# Sequence changes in a minibinder against a DUF6036 domain-containing protein

The target was a DUF6036 domain-containing protein, possibly one domain of it, and the binder was a 63-residue minibinder. All structures and outcomes here were computed; the judgments of binding reflect predicted interface quality, and no experiment stands behind them.

Target sequence: MIAGWDEHIKQFLFLADKHKVKMILVGGGAVYFHGYQRHSADIDFWIDTNETNLAQLVKVFQDLDYDINEFPNQVKNQEQNISIKFTPSSLNLELITKFSVNRPFDDVFKDCELVEVIDEKVLRWRVMSFDDLITSKIKVGRPKDLLDIQELKRIRDKDL

Starting design: NEDRKKIKELSKKIEEASKKGDYELMDKYMDELDELMEKAGFPGYISIYDDNRNPLYIFIPKK

In silico complex, binder last:
Amino acid sequence: MIAGWDEHIKQFLFLADKHKVKMILVGGGAVYFHGYQRHSADIDFWIDTNETNLAQLVKVFQDLDYDINEFPNQVKNQEQNISIKFTPSSLNLELITKFSVNRPFDDVFKDCELVEVIDEKVLRWRVMSFDDLITSKIKVGRPKDLLDIQELKRIRDKDL
Amino acid sequence: NEDRKKIKELSKKIEEASKKGDYELMDKYMDELDELMEKAGFPGYISIYDDNRNPLYIFIPKK
């Protein structure tokens, strides 16, 4: 998983951990973490949009030398996501402000898997739990989500 | 720095084209932005998109 992430993503993860940004790996990255190793074009994190967490995220982007002092109301109000395109890169980072799982951010965050990887530095991030990931894909219900559910459950149930 | 000025000018043109609904011009400027950032060694940009994937805001590096 991390081997396909470039230095920009790793630097973002390092700074997000340093500034204690609350975010949860979801989507294709979470599917990969739970054992269904399929390709995904984007890296998706669900973020808490409270005032403190957004201020911490602004500090991450300021450390990365971006010209930003606050996010617009569309982010604060969970209307729009934050997209980061790295140059040159084939991967995009998407910070999702509203995610469909029928549970509040803090409860999902408490149930997350904490991942720690030692590369050139210690990188830490949270991955959506298996149960919450399945719930999110049932709610969306697209054909690819149903395939993800089938493969994730098959992999989890191999012990039978 | 001259490259940053060009990049900033492009980001404004993208936002204006998006606001006017000139999506062909918007896409052209987006491609130009990507090329110029790569050539100049800029790390990328942050965008906030609307529901139709049109940029509402673009934030670029200070350098």

The starting design placed two helices and two strands against the target. In the model, the first strand ran along a target strand, with backbone hydrogen bonds from Tyr45 to the target's Lys85 and from Ser47 to its Ser83. Between them, Ile46 packed on target residues Phe61 and Tyr66, and Ile48 reached a hydrophobic patch of Pro72, Val75 and Ile82. Helix 2 offered Asp34 to the target's Lys85. The C-terminal loop, from Ile60 to Lys63, lay beside target residues Asp65, Tyr66 and Asp67, where Arg4 of helix 1 also formed a salt bridge with Asp67. This design was the first running best; each mutant below was compared with the running best of its moment.

## 1. Tyr49→Val and Phe59→Tyr

In terms of binding the target, Tyr49→Val with Phe59→Tyr presumably made the binder superior to the running best, and the pair was carried forward. Residue 49 lies in strand 1, where Tyr had packed on the target's Ser83. Val kept that contact, added packing on Asn81 and gained a backbone hydrogen bond with it. In strand 2, Tyr59 stayed on Ile68, as Phe had. A smaller side chain at 49 may have let the strands pair more closely, but the two substitutions were not separated.

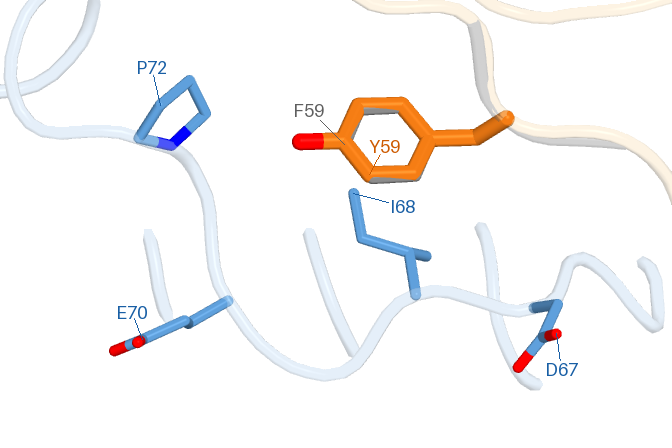
Close-up of Phe59→Tyr with the target's Asp67, Ile68, Glu70 and Pro72; the old side chain is gray, the new one orange and the target's residues blue. The close-ups each come from a single predicted structure, whose polar contacts are dashed; the description keeps to bonds found in a majority of the models.

## 2. Pro43→Thr, Pro61→Ile and Lys63→His

The mutant with Pro43→Thr, Pro61→Ile and Lys63→His showed poorer predicted binding, and the running best stayed in place. All three positions are in loops. Thr43 kept the backbone hydrogen bond with the target's Thr87, and His63 touched Asp65 as lightly as Lys had. Ile61 still packed on Tyr66 but also lay against Asp65, a charged neighbor that offers little to a greasy side chain. That may have contributed, though the three substitutions cannot be told apart.

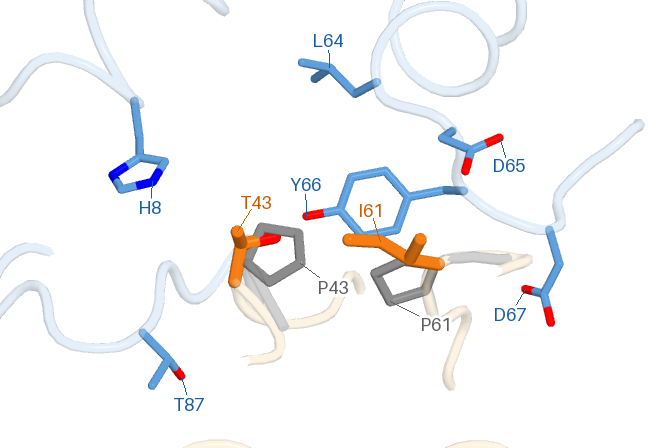
Close-up of Pro43→Thr and Pro61→Ile with the target's His8, Leu64, Asp65, Tyr66, Asp67 and Thr87.

## 3. Arg4→Tyr and Tyr57→Trp

Per the model, Arg4→Tyr with Tyr57→Trp probably left recognition of the target intact; the running best was retained. On helix 1, Tyr4 could not replace Arg4's salt bridge with the target's Asp67 and only grazed that residue. On strand 2, Trp57 kept the packing on Pro72 and extended it to Gln74. The larger aromatic surface may have offset the lost charge pair, or neither may have mattered much.

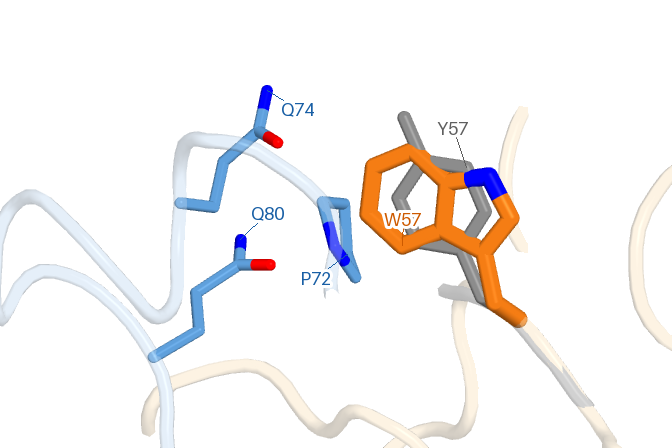
Close-up of Tyr57→Trp with the target's Pro72, Gln74 and Gln80.

## 4. Pro61→Tyr

Note re Pro61→Tyr: this single substitution was predicted to weaken affinity for the target, and it was not carried forward. Pro61, in the C-terminal loop, had packed on the target's Tyr66. Tyr61 packed on Asp65 instead. The bulkier ring thus gave up an aromatic neighbor for an acidic one, a poorer match for its mostly nonpolar surface and a plausible reason for the loss.

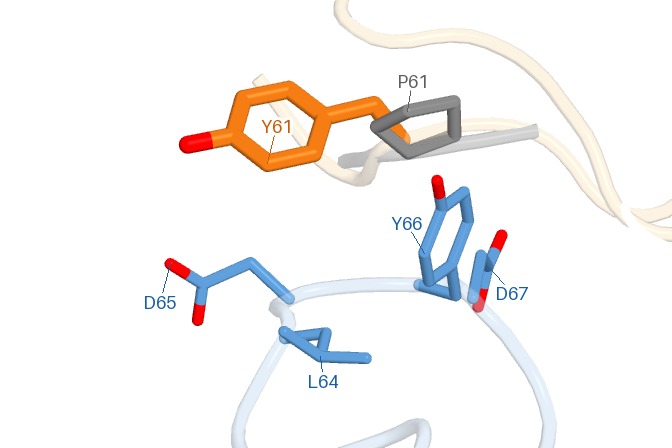
Close-up of Pro61→Tyr with the target's Leu64, Asp65, Tyr66 and Asp67.

## 5. Ile48→Leu

The next mutant carried Ile48→Leu, which was predicted to outperform the running best in binding the target and so replaced it. In the middle of strand 1, Ile48 had packed on the target's Pro72, Val75, Gln80 and Ile82. Leu48 held Pro72 and Val75 and added Phe71, while its contacts with Gln80 and Ile82 dropped away. Leu is as hydrophobic as Ile but branches differently, which may have suited the patch around Phe71. The gain came despite the loss of Arg4's salt bridge with Asp67.

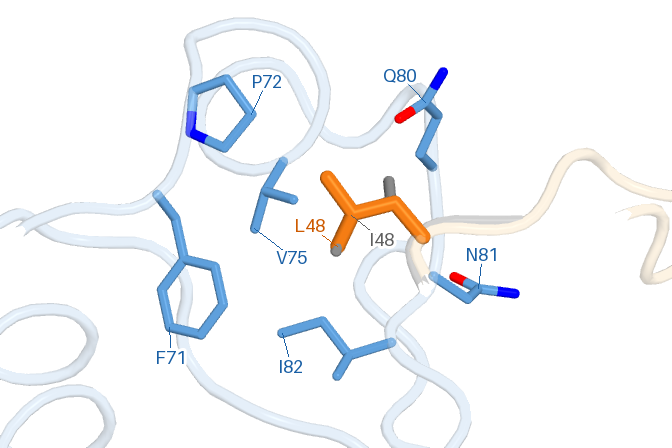
Close-up of Ile48→Leu with the target's Phe71, Pro72, Val75, Gln80, Asn81 and Ile82.

## 6. Ser47→His

In terms of binding the target, Ser47→His presumably made the binder far inferior to the running best, which was kept. Ser47 sits in strand 1 and met the target's Ser83 through its backbone. His47 preserved that bond and even added a side-chain hydrogen bond and packing on Ser83. Around it, however, Val49 no longer packed on Ser83, and Arg53 lost its salt bridges with Asp42 and Asp44. The ring was probably too bulky for this spot and disturbed its neighbors.

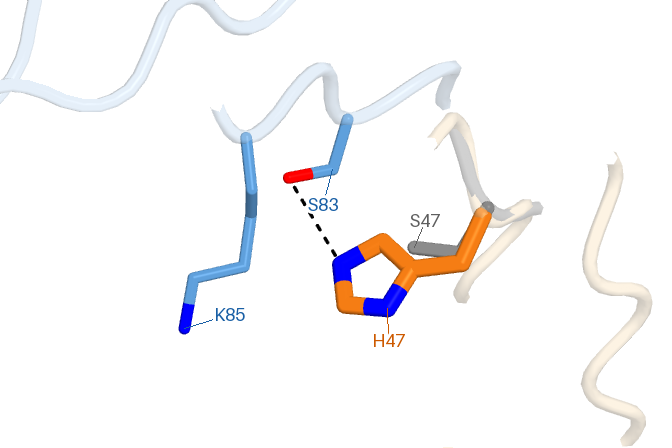
Close-up of Ser47→His with the target's Ser83 and Lys85.

## 7. Ser47→Ala

The Ser47→Ala mutant showed essentially unchanged predicted binding, and the running best stood. Ala47 kept the backbone hydrogen bond with the target's Ser83, the one contact Ser47 had made. Arg53's salt bridge with Glu94 disappeared, without a visible cost. Because the contact at 47 runs through the backbone, the serine hydroxyl was probably dispensable, and a small side chain was enough.

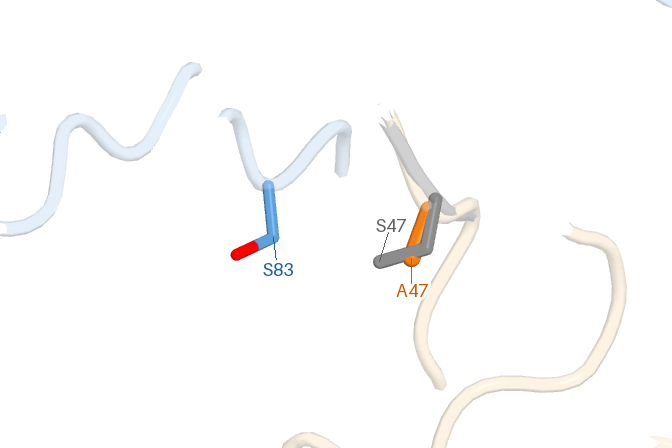
Close-up of Ser47→Ala with the target's Ser83.

## 8. Phe42→Tyr and Ile60→Leu

Per the model, Phe42→Tyr with Ile60→Leu probably left recognition of the target about as it was, and neither was carried forward. Both residues are in loops at the edge of the interface. Tyr42, like Phe42, only brushed the target's Thr87, and Leu60 made no more than light contact with Tyr66 and Asp67. Nearby, Lys62 gained packing on Tyr66 while Tyr59 lost it. Such marginal positions probably had little influence in either form.

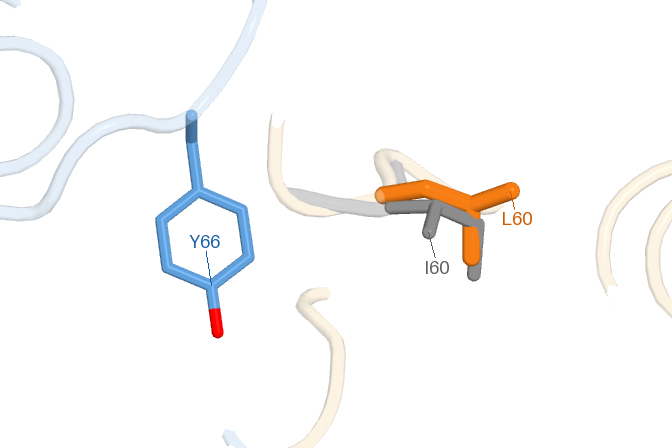
Close-up of Ile60→Leu with the target's Tyr66.

## 9. Val49→Ile and Lys62→Val

Note re Val49→Ile with Lys62→Val: the pair was predicted to weaken affinity for the target severely, and the running best remained. Ile49 retained Val49's backbone hydrogen bond with Asn81 and its packing on Asn81 and Ser83. Val62, in the C-terminal loop, likewise kept the backbone hydrogen bond with Asp65. The contacts therefore do not account for so large a drop. One possibility is that removing Lys62's positive charge beside acidic Asp65 was costly, but the pair was not split.

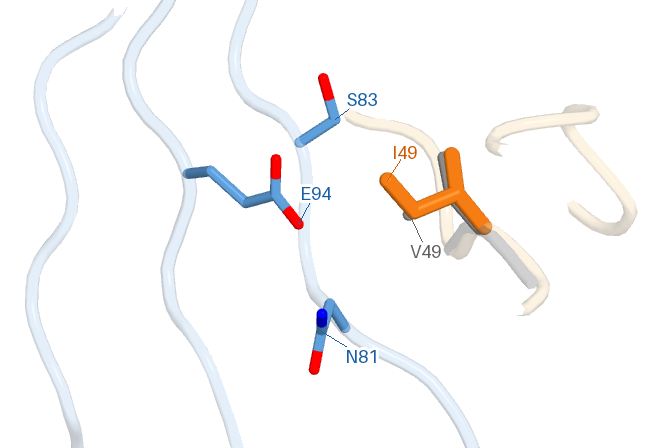
Close-up of Val49→Ile with the target's Asn81, Ser83 and Glu94.

## 10. Ser47→Asn, Leu48→Thr and Val49→Asp

The next mutant carried Ser47→Asn, Leu48→Thr and Val49→Asp, which together were predicted to underperform the running best by a wide margin; it was set aside. These are three consecutive residues of strand 1. In the running best, Leu48 packed on the target's Phe71, Pro72 and Val75, and Val49 on Asn81 and Ser83. The model could not place the altered binder reliably, so its new contacts are unknown. Replacing two hydrophobic residues with a polar and a charged one probably undermined the strand's hold, although no single substitution can be blamed.

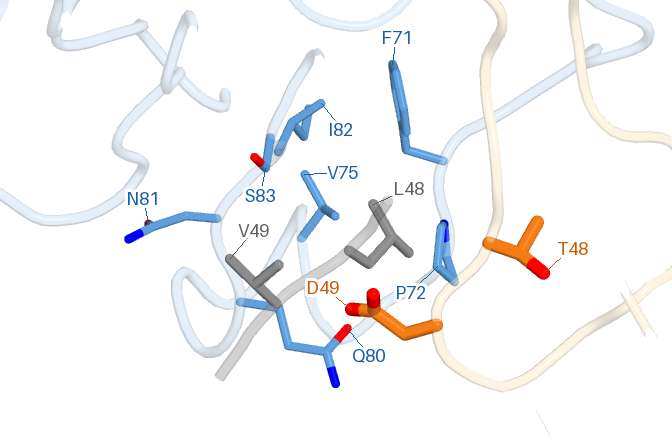
Close-up of Leu48→Thr and Val49→Asp, laid onto the earlier design's pose, with the target's Phe71, Pro72, Val75, Gln80, Asn81, Ile82 and Ser83.

## 11. Pro43→Met

In terms of binding the target, Pro43→Met presumably made the binder roughly on par with the running best, which was retained. Position 43 is in the loop between helix 2 and strand 1. Met43 kept the backbone hydrogen bond with the target's Thr87 and added packing on Leu64 and Phe86. The extra hydrophobic contact brought no clear predicted gain; giving up proline's rigidity may have cancelled it.

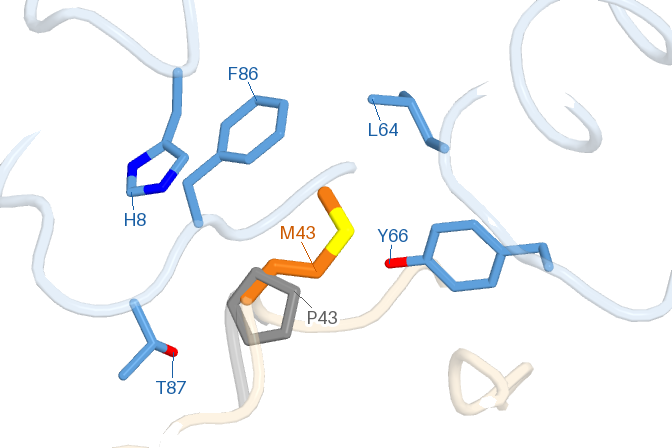
Close-up of Pro43→Met with the target's His8, Leu64, Tyr66, Phe86 and Thr87.

## 12. Pro61→Ser and Lys62→Asn

The mutant with Pro61→Ser and Lys62→Asn showed much poorer predicted binding and was not carried forward. Ser61 still packed on the target's Tyr66. Asn62 kept the backbone hydrogen bond with Asp65 and added side-chain hydrogen bonds and packing there, yet Tyr59 lost its packing on Tyr66. More contacts at 62 did not mean a better prediction. Loss of the lysine's positive charge next to Asp65 may have outweighed them, though Pro61→Ser could share the blame.

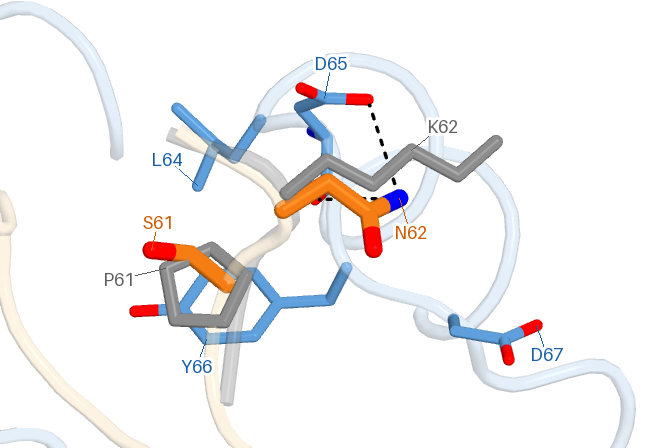
Close-up of Pro61→Ser and Lys62→Asn with the target's Leu64, Asp65, Tyr66 and Asp67.

## 13. Met37→Val, Leu48→Val and Ile60→Leu

Per the model, Met37→Val, Leu48→Val and Ile60→Leu together probably impaired recognition of the target, and the running best was unchanged. On helix 2, Val37 packed on Thr87, which Met37 had only brushed. In the loop, Leu60 gained a backbone hydrogen bond with Asp67. In strand 1, Val48 kept Pro72 and Val75 and picked up Gln80, but lost Phe71. Val's shorter side chain probably filled the hydrophobic patch less well, though the substitutions were tested only together.

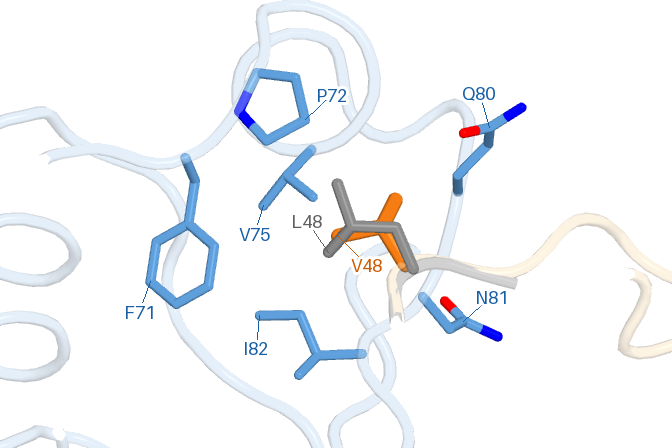
Close-up of Leu48→Val with the target's Phe71, Pro72, Val75, Gln80, Asn81 and Ile82.

## 14. Arg53→Gly

Note re Arg53→Gly: it was predicted to leave affinity for the target about as it was, and the running best was kept. Arg53, in the loop between the two strands, had formed salt bridges with the target's Asp42, Asp44 and Glu94. Gly53 made no steady contact. Losing them all at so little predicted cost suggests that these charge pairs contributed less than their number implies, perhaps because burying charge from water carries its own price.

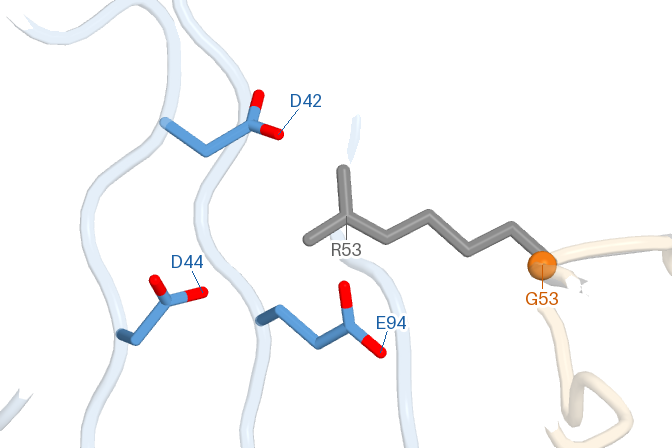
Close-up of Arg53→Gly with the target's Asp42, Asp44 and Glu94.

## 15. Arg53→Glu and Pro61→Ala

The next mutant carried Arg53→Glu and Pro61→Ala, which were predicted to underperform the running best by a large margin; the running best stayed. Glu53 put a negative charge close to the target's Asp42 and Glu94, where Arg53 had paired with them. Ala61 still packed on Tyr66, although Tyr59 no longer did. Repulsion between like charges is the likeliest reason, but the smaller residue at 61 may have contributed.

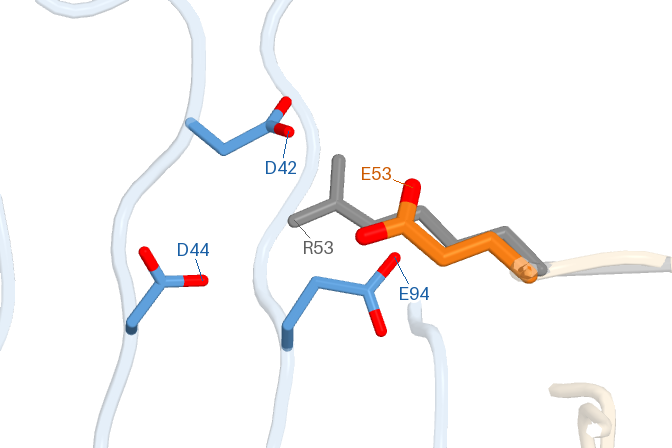
Close-up of Arg53→Glu with the target's Asp42, Asp44 and Glu94.

## 16. Asn1→Ser, Phe42→Tyr and Tyr57→Leu

In terms of binding the target, Asn1→Ser, Phe42→Tyr and Tyr57→Leu together presumably made the binder superior to the running best, and all three were carried forward. Ser1, at the N-terminus, made no steady contact, just like Asn1. Tyr42 brushed the target's Thr87 as Phe42 had. On strand 2, Tyr57 had barely met Gln80, and Leu57 made no steady contact at all. The contacts do not explain the gain, and it cannot be assigned to any one substitution.

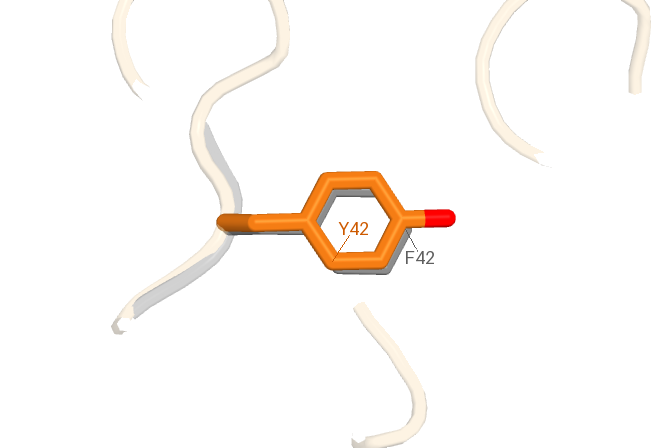
Close-up of Phe42→Tyr, with no target residue close enough to be drawn.

## 17. Asp34→Asn, Tyr45→Lys and Arg53→Val

The mutant with Asp34→Asn, Tyr45→Lys and Arg53→Val showed far poorer predicted binding and was not carried forward. On helix 2, Asn34 lost Asp34's salt bridge with the target's Lys85. In strand 1, Lys45 kept the backbone hydrogen bond with Lys85 but not the packing of Tyr45. Val53 gave up Arg53's salt bridges, and Pro43 lost its backbone hydrogen bond with Thr87. Removing a negative charge near Lys85 while adding a positive one was probably unfavorable, but the shares of the three remain unknown.

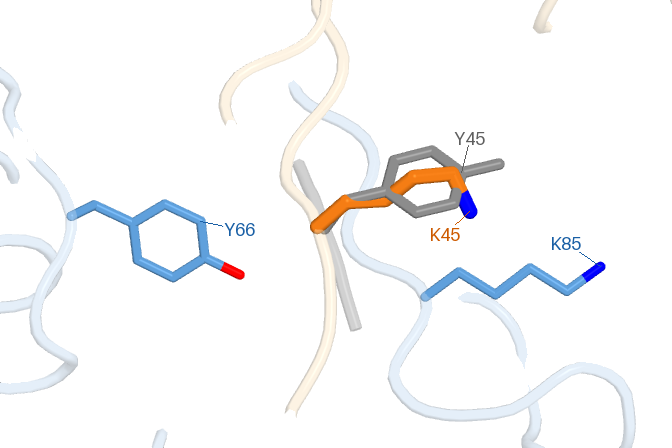
Close-up of Tyr45→Lys with the target's Tyr66 and Lys85.

## The overall best

The mutant from section 16 was the overall best, predicted to bind far better than the starting design. It combined Asn1→Ser, Phe42→Tyr, Ile48→Leu, Tyr49→Val, Tyr57→Leu and Phe59→Tyr.

Final design: SEDRKKIKELSKKIEEASKKGDYELMDKYMDELDELMEKAGYPGYISLVDDNRNPLLIYIPKK

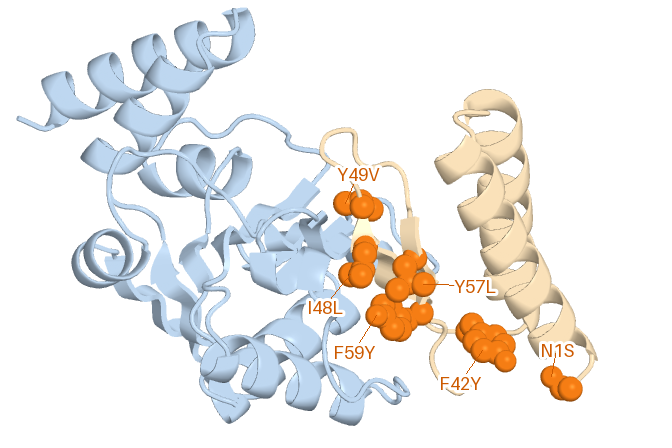
The whole final complex, with the target pale blue, the binder pale orange and the side chains that differ from the start shown as orange spheres.

## What this target wants from a binder

The predictions favor a binder whose first strand pairs with the target strand around Asn81, Ser83 and Lys85. At 48, they favor a hydrophobic side chain that fills the patch of Phe71, Pro72 and Val75: Leu surpassed Ile in a direct comparison, while Val and Thr appeared only in losing combinations. At 47, the residue should be small. Ser and Ala were about equal, His was far worse, and Asn failed alongside other changes. Val is the best-supported choice at 49, although its gain came together with Tyr59, and Ile and Asp were tried only in combinations.

Charge should complement the target. Asp34 and Tyr45 suit the surroundings of Lys85, though their replacements were tested only jointly. Lys62 is worth keeping beside Asp65, since both mutants lacking it fared far worse, each with a second change. Near Asp42, Asp44 and Glu94, Arg53 can be replaced by Gly at little predicted cost, but an acidic residue there is best avoided.

Pro61 is the safest choice against Tyr66: Tyr alone was worse, and Ile, Ser and Ala all appeared in losing combinations. Position 43 is more tolerant, accepting Met as well as Pro. Positions 42, 57 and 60 touch the target lightly and seem permissive. Finally, added contacts were an unreliable guide: His47 and Asn62 both gained them in mutants that were predicted to bind far worse.